# Designing a minibinder against a Eubacteriales acyl-CoA thioesterase

The site on this acyl-CoA thioesterase from Eubacteriales posed a mixed chemical problem. Hydrophobic side chains lay among charged ones and exposed backbone, so a binder had to cover nonpolar surface without stranding polar groups away from water.

Target sequence: METINERDMAFSRIESSVRMQPVHGNPQGTVHGGELIKFMEDTAGIAAMKHAGGNVVAARVDELVFHKPINIGSIVTFIAQVAYAGSTSMQVILTVVVHDLNNFEKSETALTAFFTMVHLDNNGRPKKIPTLKFNTDIESELYALGEKKYNENKNKPNTY

Starting binder, 71 residues: GERVFLLLQDPDNPNTYRGYYLNVDKLTPEERALLEKTLAAEEKAMATGSPDDWAEFNALGHELIAMIESR

Co-folded model of the target and the binder:
Amino acid sequence: METINERDMAFSRIESSVRMQPVHGNPQGTVHGGELIKFMEDTAGIAAMKHAGGNVVAARVDELVFHKPINIGSIVTFIAQVAYAGSTSMQVILTVVVHDLNNFEKSETALTAFFTMVHLDNNGRPKKIPTLKFNTDIESELYALGEKKYNENKNKPNTY
Amino acid sequence: GERVFLLLQDPDNPNTYRGYYLNVDKLTPEERALLEKTLAAEEKAMATGSPDDWAEFNALGHELIAMIESR
């Protein structure tokens, strides 16, 4: 049985849509960023697991810039894709979009972030991942963004 | 080990947040006590939505990060 040494960038792309629930006592009716990060981390983790073929852990997330509040009751789509693959780590781009309830195709990007995900073996040690194949101009641009983020993060640890 | 995620508002840029992953096993007892206070403040802020409660959470979180970074 052959080992997977390379995967298409498109293979890791996933999206998940949810309706934001009134599970918090926020008097303003908006979703807190901490709740959004849970959905974001889960979605990014699944994208990373698809590329790696196994277990991953989140090692870092970028600064988050919220352009708009997200209201309770909104339909939100989390889109994740592995944009860059190093030896054992991945830069996963995560995009959060909010849909217009009267026109689902009308959506706005609320937030974009990069997660650093690391593939682990059964002993919790970093393990080598397949290389990343990309074929389109859009994918080439994503790879360049992911590579830039990887290089920026080498000297800026954000896990304690 | 147990990991905790803190999402803290940048005091100089209110639309910007920075996330911190903490490994609980690597914290000193003092840092763990401050983490417990920080998480309680977060829970309260989520329940009330009060700007003062969010400010308290952020202040405690930043105090914790500063304590860890100082060692």

Every structure and effect on binding described here was computed, not measured. Each trial mutated the best design so far, called the reference.

## Trial 1: I68->V

I68, in the binder's second helix, rested against target Y160. Shortening it was predicted to be neutral, and the reference stood. Valine still reached Y160, while binder I65 lost that contact and new ones formed with target G33 and P27.

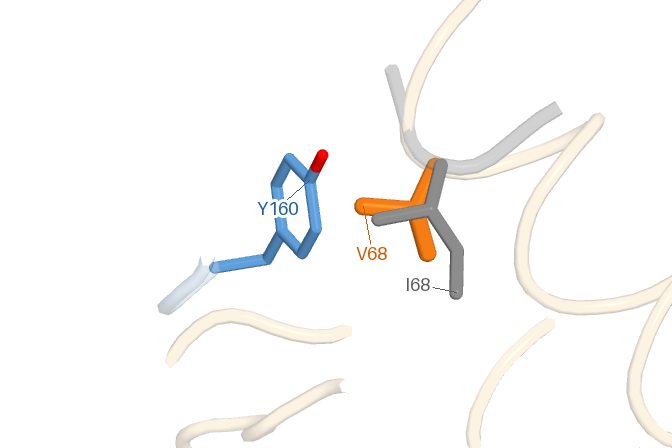
I68->V beside target Y160, with the old side chain gray, the new one orange and the target blue. Only one of the repeated predictions is pictured each time, with dashes for its possible hydrogen bonds; only those that persist from model to model count as bonds in the text.

## Trial 2: Y17->K and L22->R

On the binder's second strand, Y17 paired its backbone with target L64 and packed against target F66, while L22 touched target Y160. The mutations were predicted to weaken binding and were dropped. The variant could not be placed reliably, leaving the cause unclear.

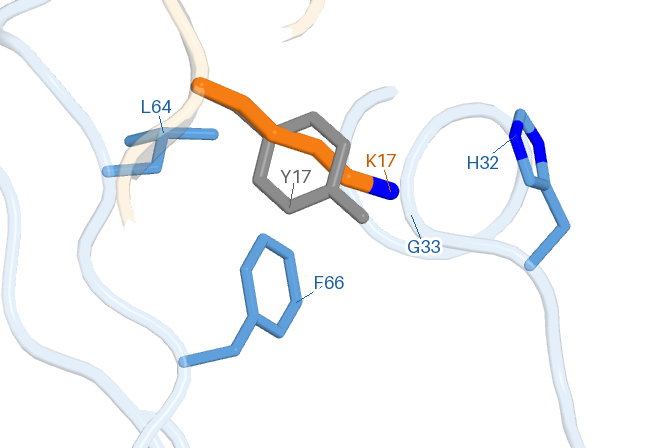
Y17->K laid onto the earlier pose, near target H32, G33, L64 and F66.

## Trial 3: R3->M and L22->I

R3, on the first strand, hydrogen-bonded to the backbone of target A58, and L22 lay against target Y160. This pair was predicted to strengthen binding and became the reference.

M3 only grazed target T159, as I22 did target Y160, but the binder shifted. Its F5 left target I37 and gained target A58, A59 and R60, its D10 moved away from the like-charged target E63, and its Y21 lost a hydrogen bond to target E41. The new seating may have mattered more than either side chain's own contacts.

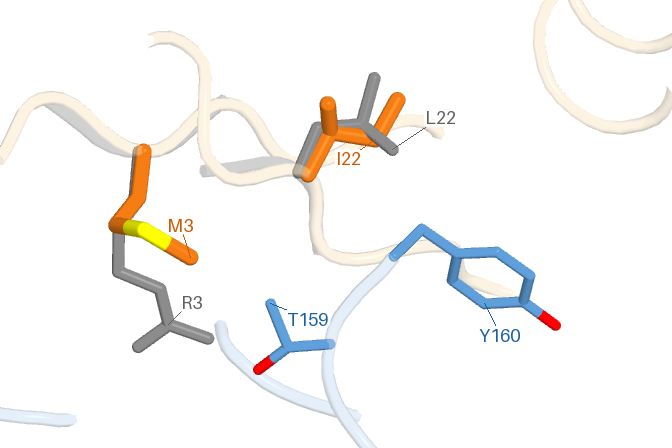
R3->M and L22->I near target T159 and Y160, with the old binder laid onto the new pose.

## Trial 4: Y21->L and M46->W

Y21, on the second strand, touched target A59 and N158 and shared a backbone hydrogen bond with target Y160. M46, in the first helix, met target K38. Predicted to be beneficial together, both mutations were carried forward. L21 kept A59 and the backbone bond but released N158, while W46 spanned target E35 and K38. This trial alone could not divide the credit.

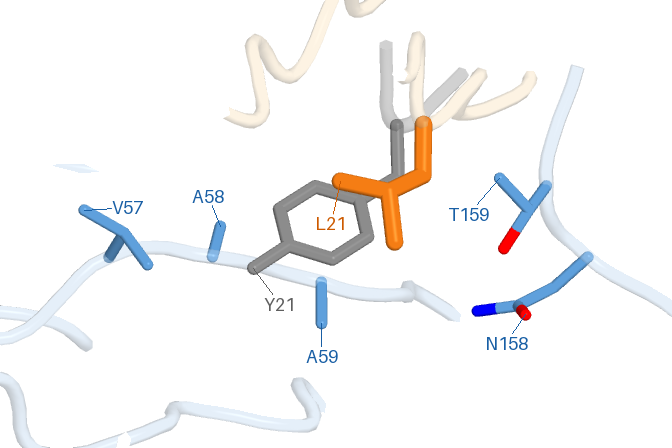
Y21->L among target V57, A58, A59, N158 and T159.

## Trial 5: L21->Y

Tyrosine returned in place of L21, which contacted target A59 and the backbone of target Y160. Binding was predicted to weaken sharply, so leucine stayed. Tyrosine kept both interactions and regained target N158, yet the added contact was no advantage. Its long, rigid ring probably suited this space less well.

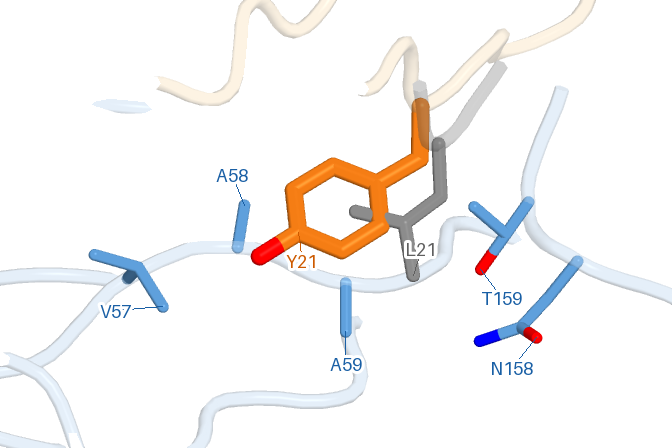
L21->Y among target V57, A58, A59, N158 and T159.

## Trial 6: G1->I and E42->M

The binder's N-terminal G1 had no lasting contact, whereas E42, in the first helix, formed a salt bridge with target K38. The double mutation was predicted to be beneficial and gave the next reference.

I1 brushed target G124, M42 found no stable partner, and binder W46 lost target E35. These contacts did not explain the gain, though the salt bridge was evidently dispensable in this combination.

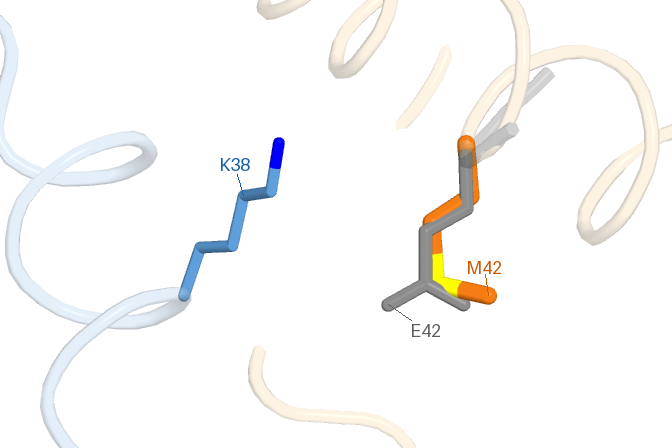
E42->M beside target K38.

## Trial 7: L21->Y

In the updated reference, L21 still sat against target A59 and paired with the backbone of target Y160. Tyrosine was predicted to be strongly deleterious and was discarded. It kept the same partners, this time without target N158, so that contact was unlikely to be the source of the penalty.

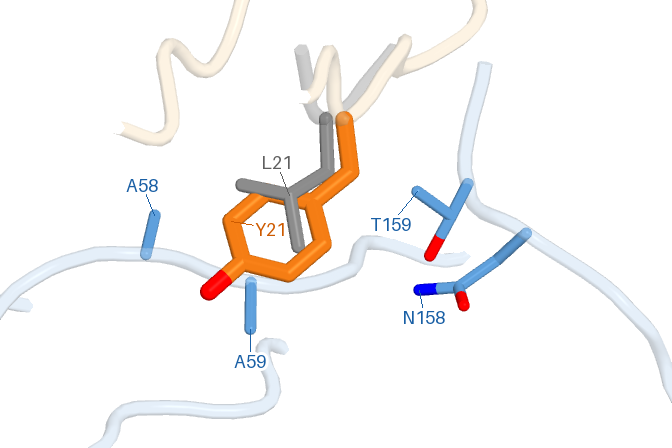
L21->Y near target A58, A59, N158 and T159.

## Trial 8: F5->W and W54->S

F5, on the first strand, lay along target A58 through V61. W54, in the second helix, covered target H32 and G34 and hydrogen-bonded to target E35. The prediction was for much weaker binding, and neither mutation was kept. No dependable arrangement of the complex emerged. Crowding at position 5 or lost coverage at 54 could have been responsible.

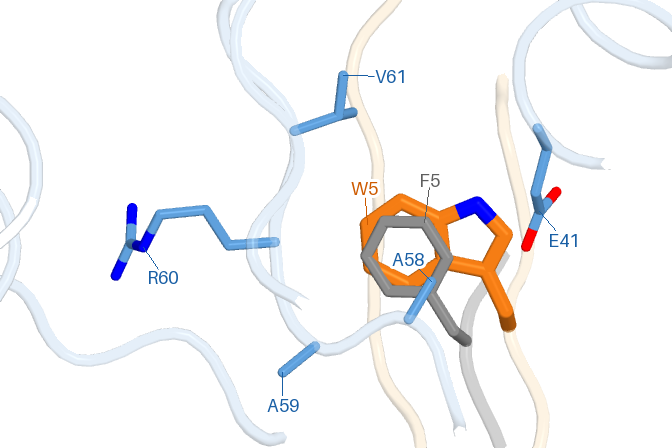
F5->W near target E41, A58, A59, R60 and V61.

## Trial 9: Y20->L

Y20, on the second strand, leaned on target Y160. Leucine was predicted to weaken binding and was set aside. It still touched Y160, and binder E69 gained a hydrogen bond to that residue, but an aliphatic side chain perhaps matched the target's ring less well than another ring did.

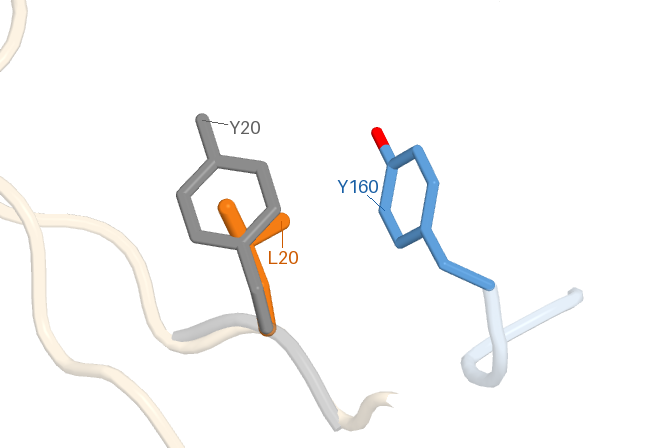
Y20->L beside target Y160.

## Trial 10: W54->M and I68->A

Within the second helix, W54 engaged target H32, G34 and E35, and I68 met target Y160. Together the mutations were predicted to be deleterious, leaving the reference unchanged. M54 reached the same residues without the hydrogen bond to E35, and A68 fell short of Y160. Either loss might have outweighed a new contact between binder Y17 and target G34.

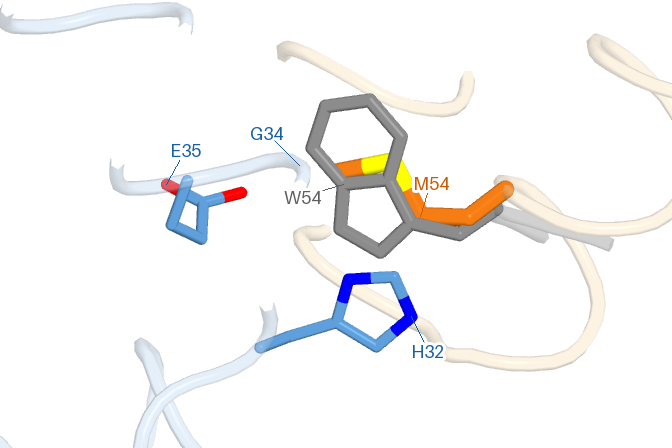
W54->M near target H32, G34 and E35.

## Trial 11: L21->V and G49->D

L21 packed against target A59, while G49, in a binder loop, skimmed target V23 and E35. A large loss of binding was predicted, and the pair was rejected.

V21 retained A59 and the backbone bond to target Y160 and added target T159, while binder L7 lost target V61. D49 pressed its carboxylate toward that of E35. Repulsion was a plausible cause, although valine may have contributed.

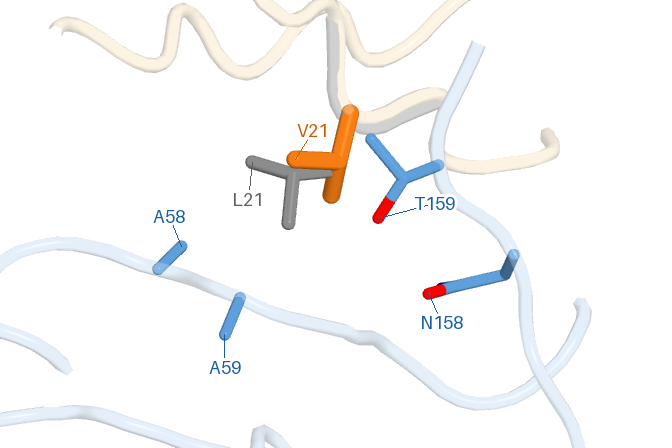
L21->V near target A58, A59, N158 and T159.

## Trial 12: E69->L

E69, late in the second helix, bordered target Y160. The mutation was predicted to leave binding about the same and was not adopted. Leucine preserved the contact, suggesting that charge mattered little here.

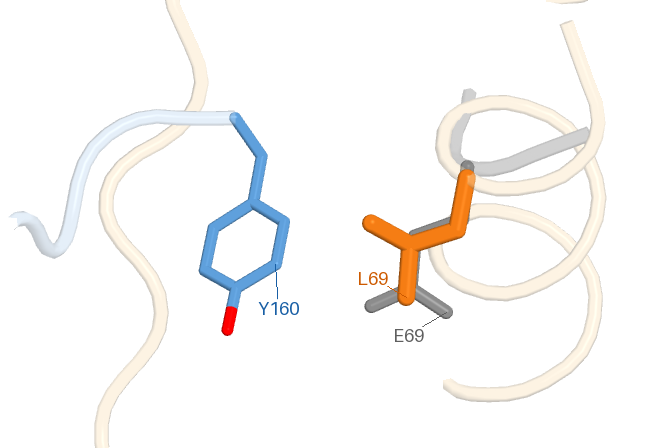
E69->L beside target Y160.

## Trial 13: L7->W and Y20->F

L7, on the first strand, nestled among target I37, V61 and L64, and Y20 touched target Y160. This combination was predicted to be severely deleterious and went no further. The binder's position became uncertain. Tryptophan may have overfilled the hydrophobic patch, but removal of the Y20 hydroxyl was not tested separately.

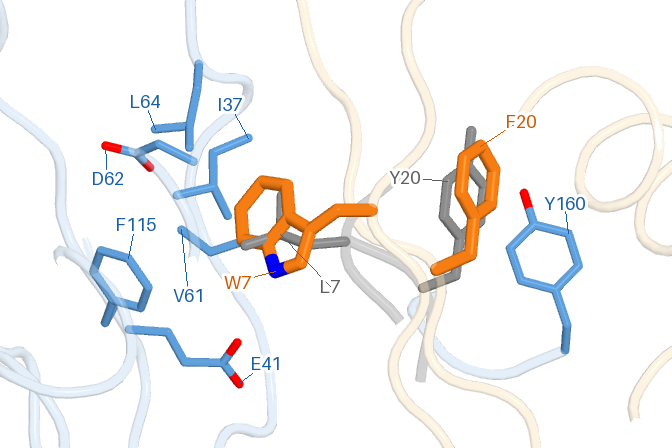
L7->W and Y20->F with target I37, E41, V61, D62, L64, F115 and Y160.

## Trial 14: L7->I

An isomer replaced L7 at its contact with target I37, V61 and L64. It was predicted to strengthen binding and entered the reference. I7 held I37 and V61 but no longer reached L64. With size unchanged, the likely explanation was shape, or the preference of beta-branched residues for strands.

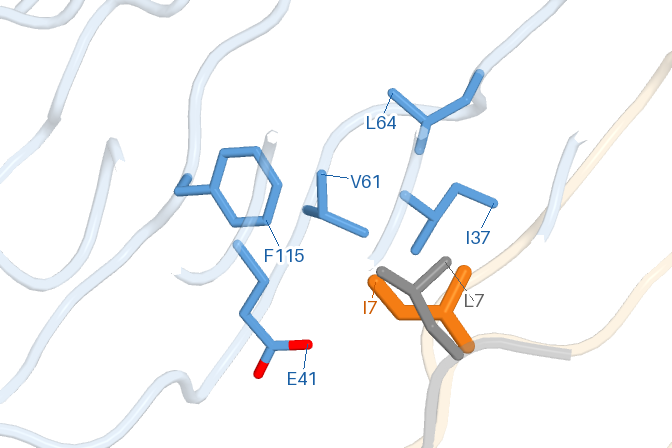
L7->I among target I37, E41, V61, L64 and F115.

## Trial 15: W46->Y

W46, in the first helix, lay against target K38. The predicted effect was neutral, and tryptophan remained. Tyrosine made the same contact, so either ring seemed able to cover the lysine side chain.

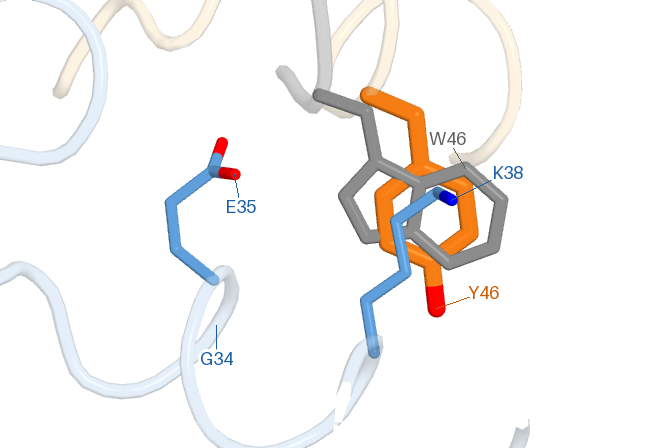
W46->Y near target G34, E35 and K38.

## Trial 16: F5->Y

This mutation added a hydroxyl to F5, the first-strand ring covering target A58 through V61. It was predicted to weaken binding greatly, and phenylalanine was retained.

Y5 kept those contacts and hydrogen-bonded to the V61 backbone. Binder I7 and R18 gained packing with target E41 and E63, respectively, but binder L21 lost target A59. The new bond probably could not repay the cost of desolvating and accommodating the hydroxyl.

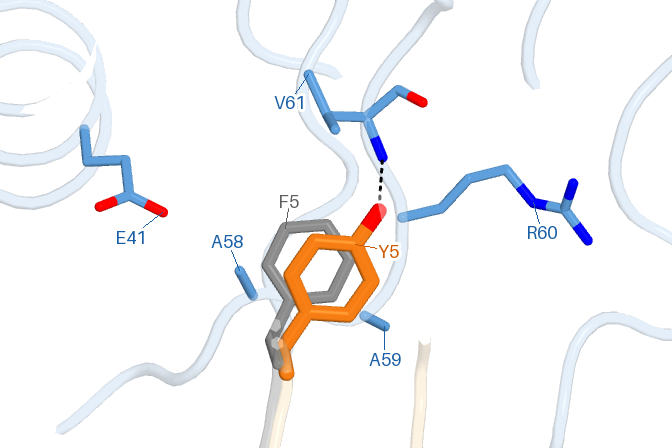
F5->Y near target E41, A58, A59, R60 and V61.

## Trial 17: I7->L and Y20->D

On the binder's strands, I7 contacted target I37 and V61, and Y20 contacted target Y160. The pair was predicted to be highly deleterious and was dropped. L7 regained target L64, D20 stayed against Y160, and binder E69 hydrogen-bonded to Y160. Undoing trial 14 presumably explained part of the loss, and exchanging a ring for a small carboxylate the rest.

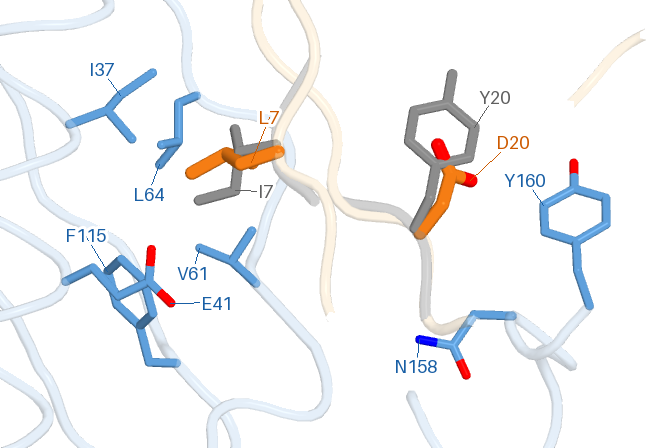
I7->L and Y20->D with target I37, E41, V61, L64, F115, N158 and Y160.

## Trial 18: A45->I and I65->V

A45, in the first helix, just reached target E35, while I65, in the second, packed against target Y160. Weaker binding was predicted, so the reference held.

Both positions kept their contacts, and binder Y17, R18 and I22 gained interactions with target G34, E63 and Y160, respectively. Nothing in that pattern accounted for the decline.

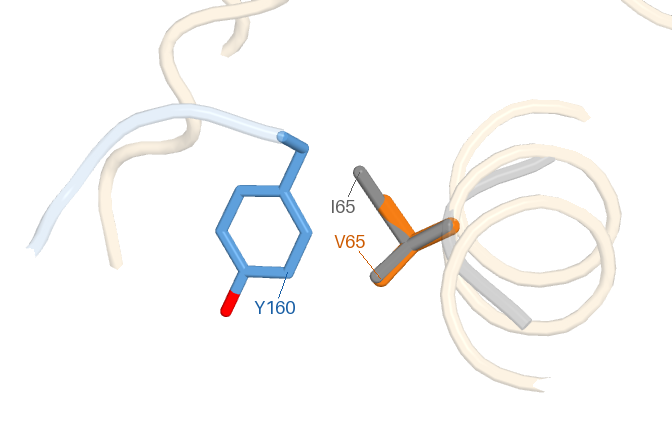
I65->V beside target Y160.

## Trial 19: M3->I

M3, on the first strand, made glancing contact with target T159. Isoleucine was predicted to be deleterious, and methionine stayed. I3 had no persistent partner, possibly because it lacked methionine's reach, though so light a contact was thin evidence.

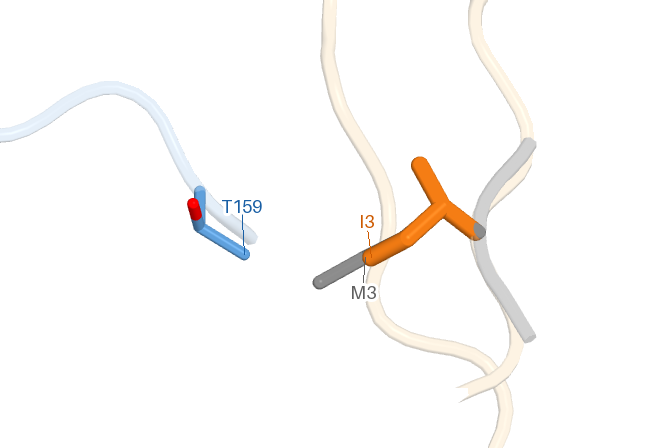
M3->I beside target T159.

## The final design

The best design was the one from trial 14: IEMVFLILQDPDNPNTYRGYLINVDKLTPEERALLEKTLAAMEKAWATGSPDDWAEFNALGHELIAMIESR

It carried G1->I, R3->M, L7->I, Y21->L, L22->I, E42->M and M46->W. Its interface was modelled with confidence, and its predicted binding was far stronger than that of the starting design.

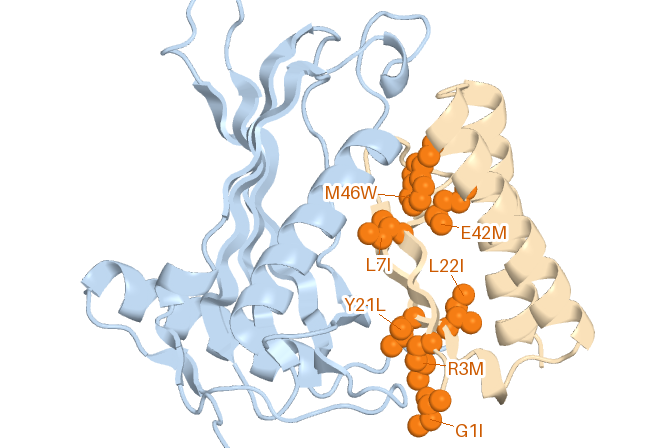
The final complex, with the target pale blue, the binder pale orange and side chains that differ from the start as orange spheres.

## What this target wants from a binder

The predictions favored a binder anchored by backbone hydrogen bonds, from its N15 and Y17 to target F66 and L64, and from its L21 and N23 to target Y160. Beside these they favored closely fitted nonpolar side chains: phenylalanine at 5 along target A58 through V61, isoleucine at 7 against target I37 and V61, and leucine at 21 on target A59. Methionine was preferred to isoleucine at 3.

Binder Y20, I65, I68 and E69 surrounded target Y160. Tyrosine did better than leucine at 20, whereas 68 tolerated valine and 69 leucine. Either tryptophan or tyrosine at 46 served against target K38. Binder W54 covered target H32, G34 and E35, and binder R18 formed a salt bridge with target E63, although neither was tested alone.

The clearest things to avoid, by prediction, were tyrosines at 5 and 21, even where they added contacts. Paired mutations argued more tentatively against tryptophan at 5 or 7, smaller residues at 54, charges at 17, 20 or 22, and an acid at 49 facing target E35.